The binder covered a surface of the target built around one helix, where Phe77, Leu78, Ala81, Phe82 and Ile86 formed a greasy strip with the positive charge of Lys85 beside it. Next to that strip lay a loop carrying Phe37 and Phe40, and a strand and turn with Ser55, Ser56, His57 and Val58. The target was a polyhydroxyalkanoic acid system family protein from Bdellovibrionota, possibly one domain of it. Every structure and every binding outcome described here came from a structure prediction model, not from an experiment.

Target sequence: MATYKRSIPIPGKTSAEIYDRISKAISKFQENDSGKFGKFDITTDAASKSVKLESSHVTADLQCMDGEVQLAGKLSFLASAFKSKIDSGINDWVAKAFQS

The starting design, a 93-residue minibinder, met this surface mainly with its first and third helices. On helix 1, Leu13, Leu14, Gln17, Leu20 and Gln21 lined up along the target's helix, while Asp25 and Asp28 formed salt bridges with Lys85. On helix 3, Leu61, Met63, Phe64, Leu65 and Val68 reached the strand, the loop and the far end of the same helix.

Starting design, the first working design: NYYYYYYYYYKALLKIQKLLQRLFDKLDNGTITADEMVDIVVEHTEENEYDEPVIEELVALVMFLFAVQGAAAGGAAAKLPKKIKKLLKKKKQ

Modelled complex:
């Protein structure tokens, strides 16, 4: 498993505001995905303002902080070949989640 | 026996990894559509006669990468599992 880490700045927002936006985006994703083609086990924890994602190719822990999101995870050997695409996708997903 | 199976299993996954790298590069630069990519993946799966565990890993990875890319995949994401289900059903005949 290859280590994957990101710190994504979200200026002007508290950890609570960030968690609220992230958890809403996750709920929307879970409704649409329904687990059709694999398991994306996503667990949210409002008290710690964290999200855990587990799948066959990726595990990730997302921690909401004041002004940023910290992402720590692991990629399978196969998924690690697509790190650049994963980076871009995360950037786009976060940008979309915090658009006003 | 299990050693030889794991050897062929990992070689199949590496072949799949290389194929998907090429296909996603082509998708990104517009050389193929997402629908064309799905058809190529299905054809590759059939031609190589992959075992069901290999096919499941392939589908899981493709669906993950489509999800990461978002709406760009369009309706193609829904087609891949349907076509693979048909392939697996045919293979059990």

The first variant carried Leu20 to Ile, on helix 1, where the leucine packed against the target's Phe82. The calculation scored it level with the working design, which stayed unchanged. Ile20 kept the Phe82 contact, probably because the two side chains are alike in size and greasiness.

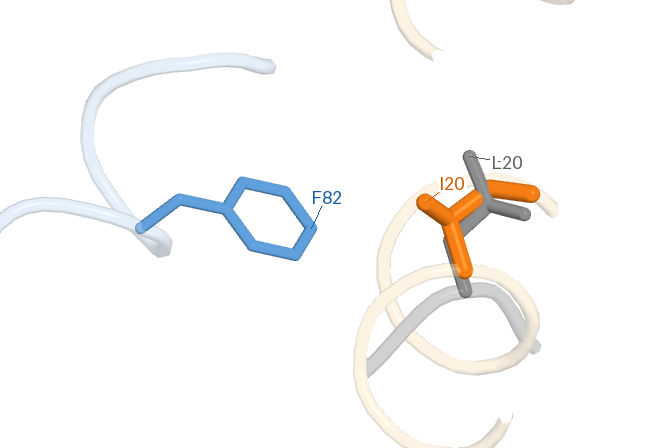
Close-up of Leu20 to Ile, with the old side chain in gray, the new one in orange and the target's Phe82 in blue. In every panel, a dashed line is a polar contact in that particular model; the discussion ignores those that don't recur across predictions.

Next came Leu65 to Phe, on helix 3, another leucine resting on the target's Phe82. This change was predicted to impair binding and was dropped. The new side chain was not placed reliably, so its contacts could not be read; the larger ring may simply have lacked room.

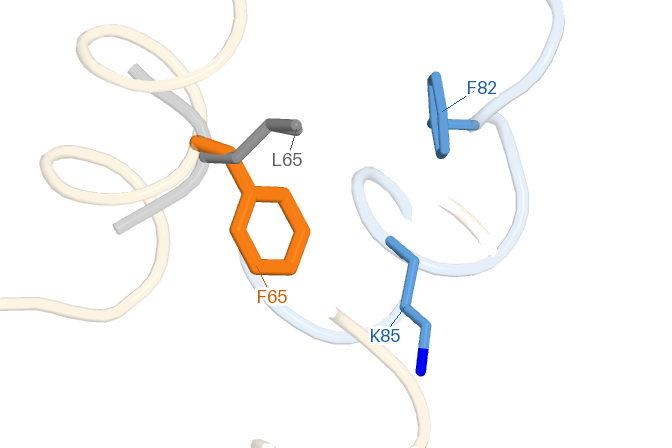
Close-up of Leu65 to Phe, with the target's Phe82 and Lys85.

Gln17 to Tyr altered the middle of helix 1. The glutamine's side chain hydrogen-bonded to the backbone of the target's Phe77 and lay against Ala81. In silico the variant neither outperformed nor underperformed the working design, and it was not adopted. Tyr17 touched Ala81 and Phe82 but lost the hydrogen bond, and the binder's Leu14 let go of Phe77. Gains and losses may have cancelled.

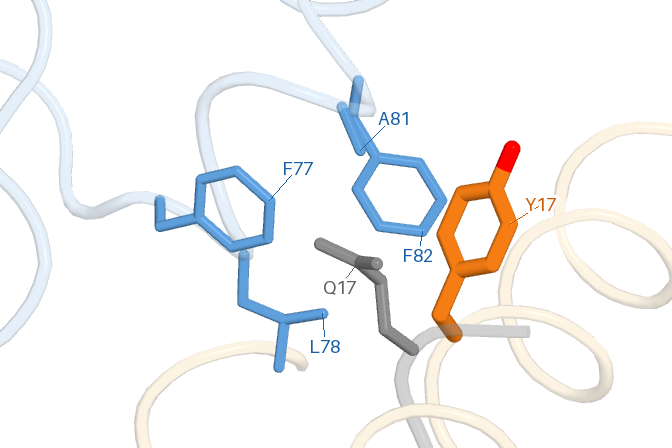
Close-up of Gln17 to Tyr, with the target's Phe77, Leu78, Ala81 and Phe82.

Two changes were then made together: Val68 to Ser on helix 3, where the valine packed on the target's Gly89, and Ala77 to Phe on helix 4, where the alanine only grazed Phe37. The calculation disfavored the pair, and neither was kept. Ser68 still met Gly89, but Phe77 of the binder found no lasting partner, and Met63 moved off the target's Phe37. New polar contacts from Glu56 to Lys39 and from Glu57 to Ser56 did not make up for this. The pairing leaves open which change did the harm.

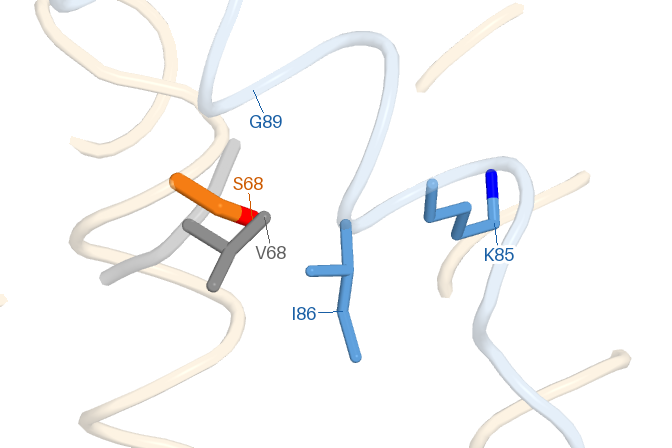
Close-up of Val68 to Ser, with the target's Lys85, Ile86 and Gly89.

Val59 to Ala trimmed a helix 3 residue that had no stable contact with the target. The predicted outcome was essentially even, so the working design stood. Ala59 now touched Phe37, and the binder's Phe64 added His57, yet these small gains brought no predicted benefit.

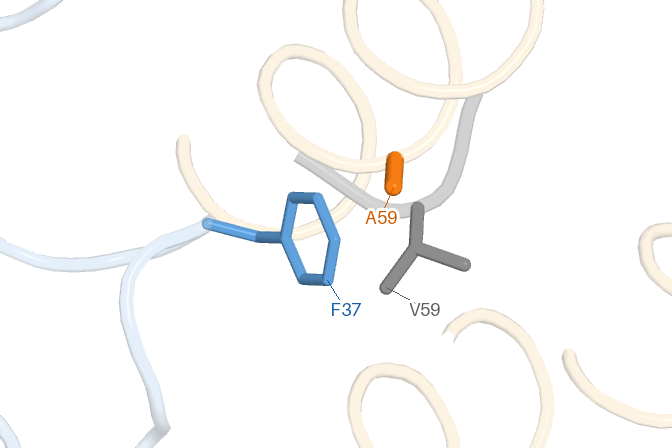
Close-up of Val59 to Ala, with the target's Phe37.

On helix 1, Phe24 to Leu replaced an aromatic ring that lay against the target's Lys85. This variant outperformed the working design in silico and took its place. Leu24 packed on both Phe82 and Lys85, and the binder's Gln17 also gained Phe82. A likely reason is that the smaller, flexible aliphatic side chain suited this spot better than the ring.

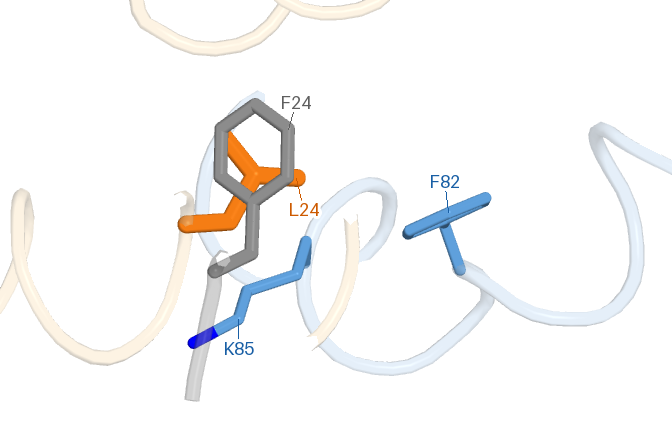
Close-up of Phe24 to Leu, with the target's Phe82 and Lys85.

Three helix 3 changes followed together: Leu58 to Ala, at a position without stable target contact; Ala60 to Ser, where the alanine only brushed Ser56 and His57; and Met63 to Arg, where the methionine packed on Phe37 and Gly38. The trio was predicted to improve binding, and all three were carried forward. Ser60 hydrogen-bonded to Ser56 and His57. The Arg63 side chain hydrogen-bonded to the backbone of Gly35 and Lys36 while still packing on Phe37. These added polar contacts plausibly helped, though the three shares cannot be separated.

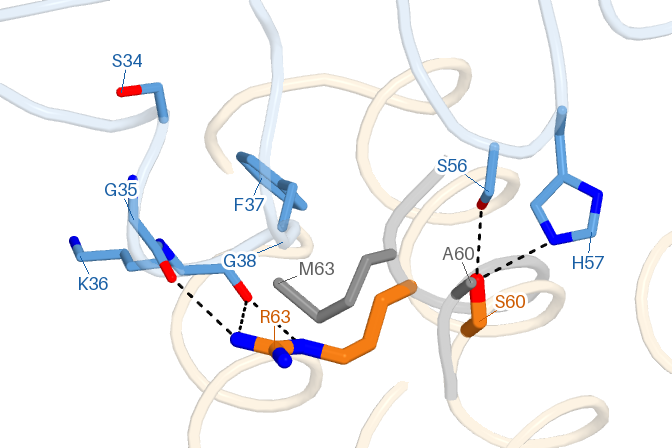
Close-up of Met63 to Arg and Ala60 to Ser, with the target's Ser34, Gly35, Lys36, Phe37, Gly38, Ser56 and His57.

Another triple joined Gln17 to Val, Arg63 to Val and Gly74 to Lys. Gln17 now hydrogen-bonded to the backbone of Leu78 and packed on Leu78, Ala81 and Phe82; Arg63 had the loop contacts just described; Gly74, on helix 4, barely met Lys36 and Phe37. The variant underperformed in silico and was set aside. Val17 kept only Phe82, Val63 packed on Phe37 and Gly38 without the hydrogen bonds, and Lys74 gained a salt bridge with Glu31. Losing the arginine's polar contacts may have mattered, but the blame cannot be assigned.

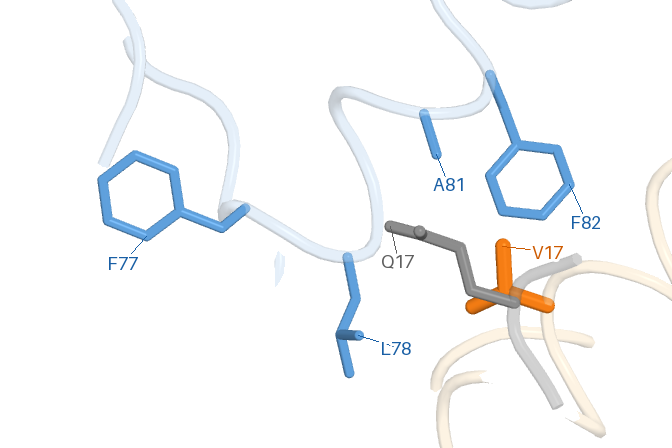
Close-up of Gln17 to Val, with the target's Phe77, Leu78, Ala81 and Phe82.

Leu24 to Tyr was paired with Phe64 to Asn. Leu24 packed on Phe82 and Lys85, while Phe64, on helix 3, was buried among the target's Phe40, His57, Val58, Ala79 and Ile86. The pair was strongly disfavored by the calculation and rejected. Tyr24 held both of its contacts, whereas Asn64 kept only Phe40 and added a hydrogen bond to Ser55. Putting a polar group in a greasy pocket is the likelier cause, though not an isolated one.

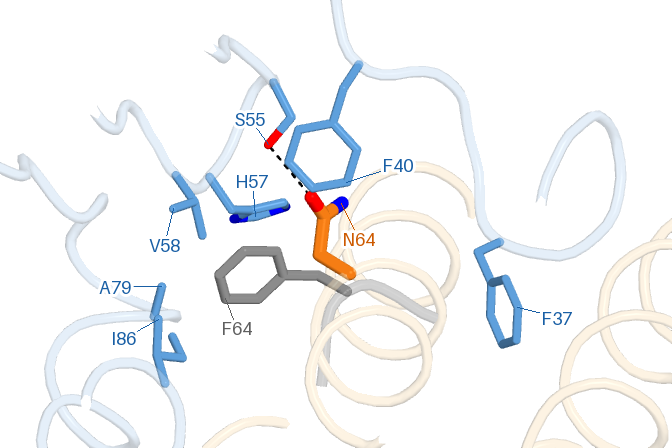
Close-up of Phe64 to Asn, with the target's Phe37, Phe40, Ser55, His57, Val58, Ala79 and Ile86.

Helix 3 was then altered at three places: Arg63 to Leu, removing the loop hydrogen bonds; Phe64 to Ser, removing the buried ring; and Val68 to Ala, where the valine now packed on Ile86. The variant was predicted to impair binding severely, so the working design stayed. The whole binder shifted on the target. Leu63 moved to Phe29 and Phe40, Ser64 kept Val58 and hydrogen-bonded to Ser55, and Ala68 hardly met Ile86. Lost greasy contact probably contributed, but three changes and a moved pose prevent a finer reading.

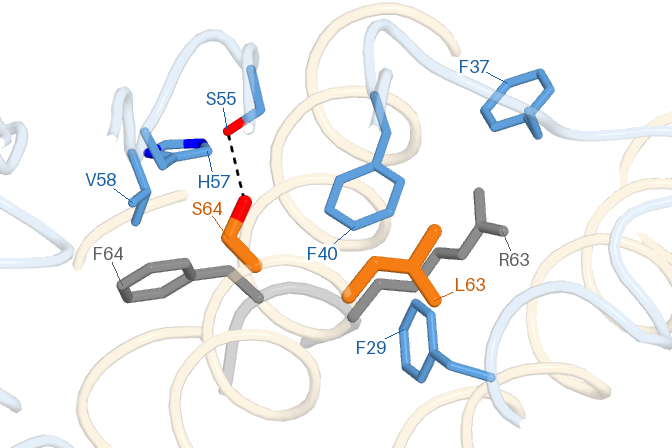
Close-up of Phe64 to Ser and Arg63 to Leu, the old binder laid onto the new pose, with the target's Phe29, Phe37, Phe40, Ser55, His57 and Val58.

Leu24 to Val tested a shorter aliphatic side chain against Phe82 and Lys85. The computed result was a tie, and leucine was retained. Val24 held both contacts, but the binder's Asp25 lost its salt bridge with Lys85 as Gln69 gained a hydrogen bond to that lysine.

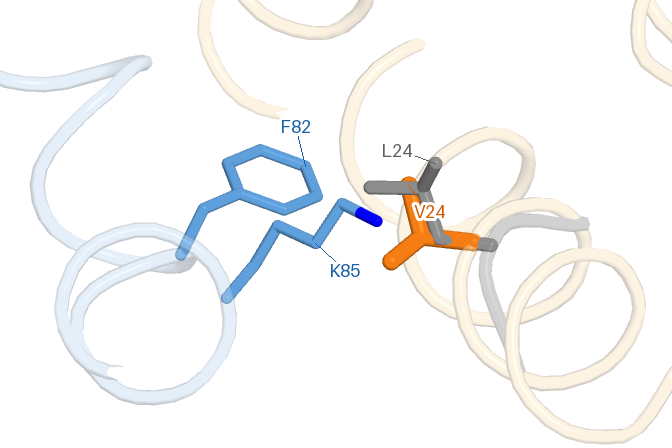
Close-up of Leu24 to Val, with the target's Phe82 and Lys85.

Gln17 to Phe came with Ala73 to Gly, on helix 4. The glutamine had its hydrogen bond to Leu78's backbone and its packing on Leu78, Ala81 and Phe82; the alanine only skimmed Phe37. The variant fell far below the working design in silico and was discarded. Neither new residue was placed reliably, so the contacts offer no explanation.

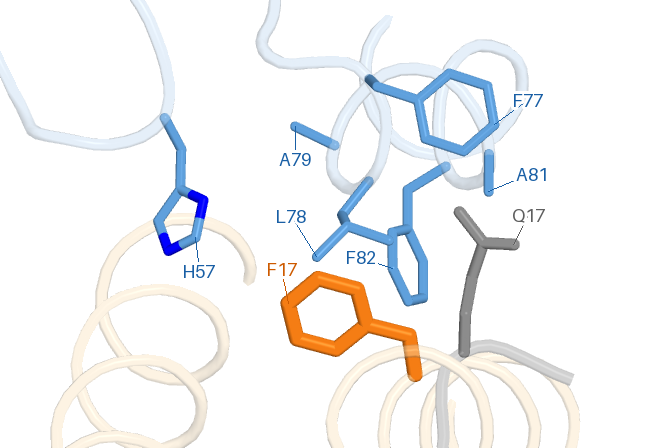
Close-up of Gln17 to Phe, with the target's His57, Phe77, Leu78, Ala79, Ala81 and Phe82.

Two positive charges were then placed on helix 1: Gln17 to Lys, at that same contact point, and Leu20 to Arg, in place of the leucine on Phe82. Predicted binding dropped sharply, and both were rejected. The new side chains had no trustworthy position. Charge set against a greasy strip, near the target's own Lys85, is a plausible cause.

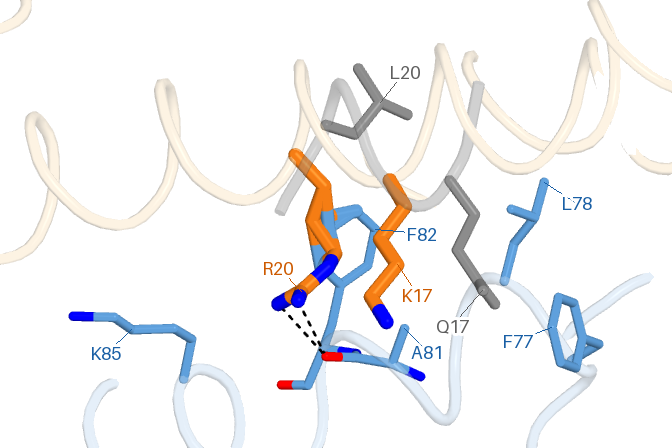
Close-up of Gln17 to Lys and Leu20 to Arg, with the target's Phe77, Leu78, Ala81, Phe82 and Lys85.

Phe66 to Thr and Val68 to Thr shortened or polarized two helix 3 contacts, Phe66 on the target's Phe37 and Val68 on Ile86. The calculation disfavored this variant by a wide margin, leaving the working design in place. Thr66 had no lasting contact, Thr68 only grazed Lys85, Ile86 and Gly89, and Arg63 lost its packing on Phe37. Reduced greasy contact fits the result, without showing which change weighed more.

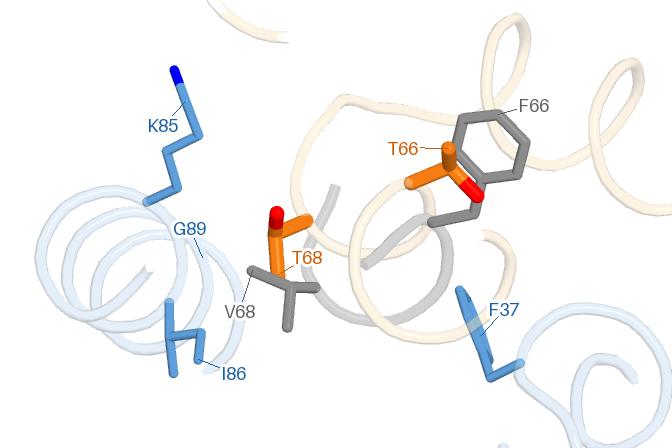
Close-up of Val68 to Thr and Phe66 to Thr, with the target's Phe37, Lys85, Ile86 and Gly89.

Leu24 to Asp was combined with two helix 4 changes, Ala73 to Val and Ala77 to Asp. Leu24 packed on Phe82 and Lys85, Ala73 brushed Phe37, and Ala77 packed on Phe37. The trio underperformed in silico and was not kept. Asp24 formed a salt bridge with Lys85 but lost Phe82, while the neighboring Asp25 lost its own salt bridge. The new charge may thus have replaced an existing one rather than added to it. Asp77 found no stable contact.

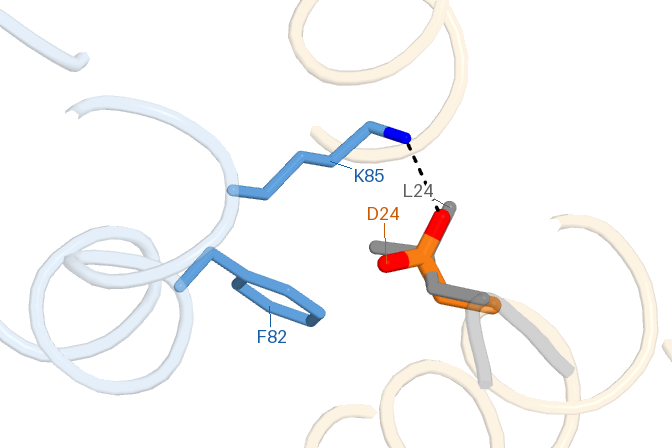
Close-up of Leu24 to Asp, with the target's Phe82 and Lys85.

Ile16 to Met and Gln17 to Val were neighbors on helix 1. Ile16 had no stable target contact; Gln17 had its hydrogen bond and its three packing partners. The pair was favored by the calculation and became the working design. Met16 still did not settle on the target, and Val17 kept only Phe82, while Leu61 gained Phe82. Counted contacts do not explain the gain, and the two changes were not separated.

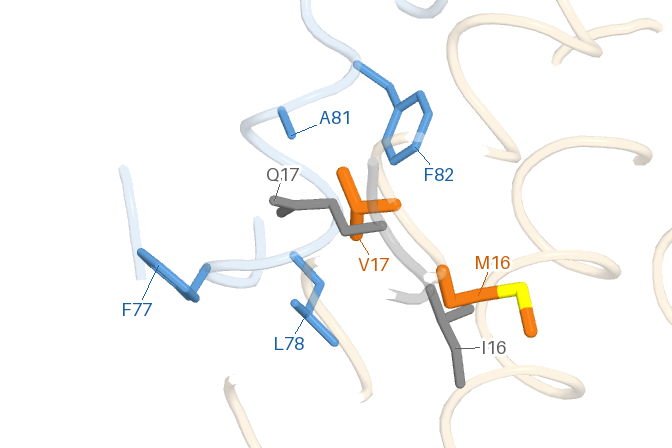
Close-up of Gln17 to Val and Ile16 to Met, with the target's Phe77, Leu78, Ala81 and Phe82.

On helix 3, Glu57 to Asp was joined by Leu61 to Lys. Glu57 packed on Leu78; Leu61 packed on His57, Leu78 and Phe82, and its backbone hydrogen-bonded to His57. The variant was predicted to impair binding heavily and was refused. Neither new side chain was placed with confidence, but a charged lysine in that greasy spot is a reasonable suspect.

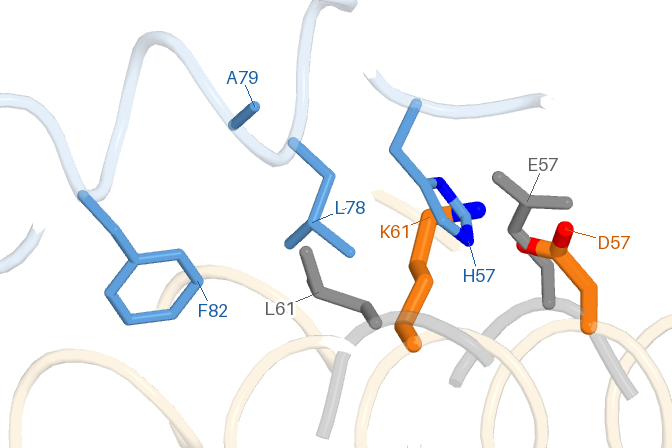
Close-up of Leu61 to Lys and Glu57 to Asp, with the target's His57, Leu78, Ala79 and Phe82.

The last variant paired Leu61 to Trp, at that same greasy contact, with Phe66 to Tyr, where the phenylalanine packed on Phe37. It underperformed by a large margin in silico, and the working design remained. Again the new residues could not be located reliably. Tryptophan's bulk may have been too much at position 61, but the tyrosine changed too.

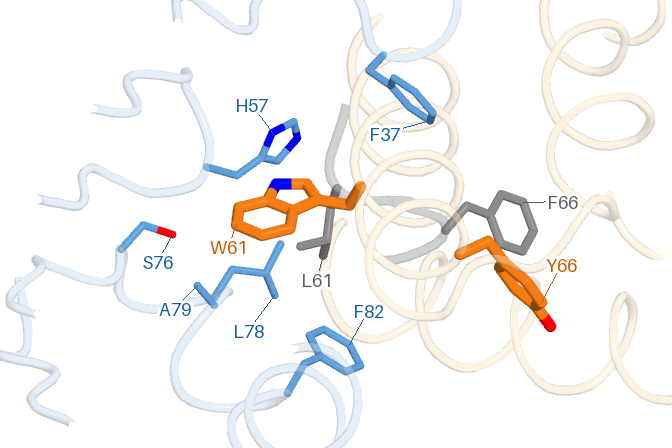
Close-up of Leu61 to Trp and Phe66 to Tyr, with the target's Phe37, His57, Ser76, Leu78, Ala79 and Phe82.

The best design overall was therefore the one with Met16, Val17, Leu24, Ala58, Ser60 and Arg63, predicted to be a far stronger binder than the starting design.

Final design: NYYYYYYYYYKALLKMVKLLQRLLDKLDNGTITADEMVDIVVEHTEENEYDEPVIEEAVSLVRFLFAVQGAAAGGAAAKLPKKIKKLLKKKKQ

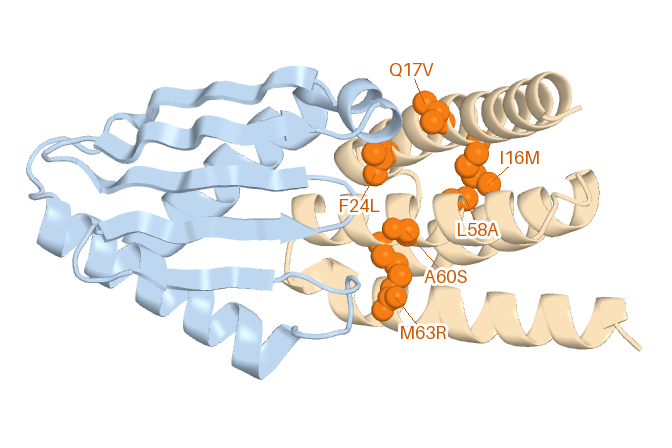
The whole final complex, with the target in pale blue, the binder in pale orange and the side chains that differ from the start as orange spheres.

For this target, the predictions favor a greasy core on the binder. Leucines at 13, 20, 61 and 65 cover Leu78 and Phe82; isoleucine served equally well at 20, while phenylalanine at 65 did not. Position 24 favors leucine or valine over phenylalanine, with Asp25 and Asp28 kept to pair with Lys85. Position 17 tolerates some variety, but phenylalanine and lysine each appeared in variants that fared far worse. Phe64 should probably stay, since both polar replacements came in heavily disfavored variants, as did both changes to Phe66 on the target's Phe37. Val68 belongs with them more tentatively. Near the loop and turn, polar side chains that reach hydrogen bonds look useful: arginine at 63 and serine at 60. What to avoid, with the doubt that combined changes leave, is charge or extra bulk against the Leu78 and Phe82 strip, and polar groups in the pocket around Val58 and Ile86.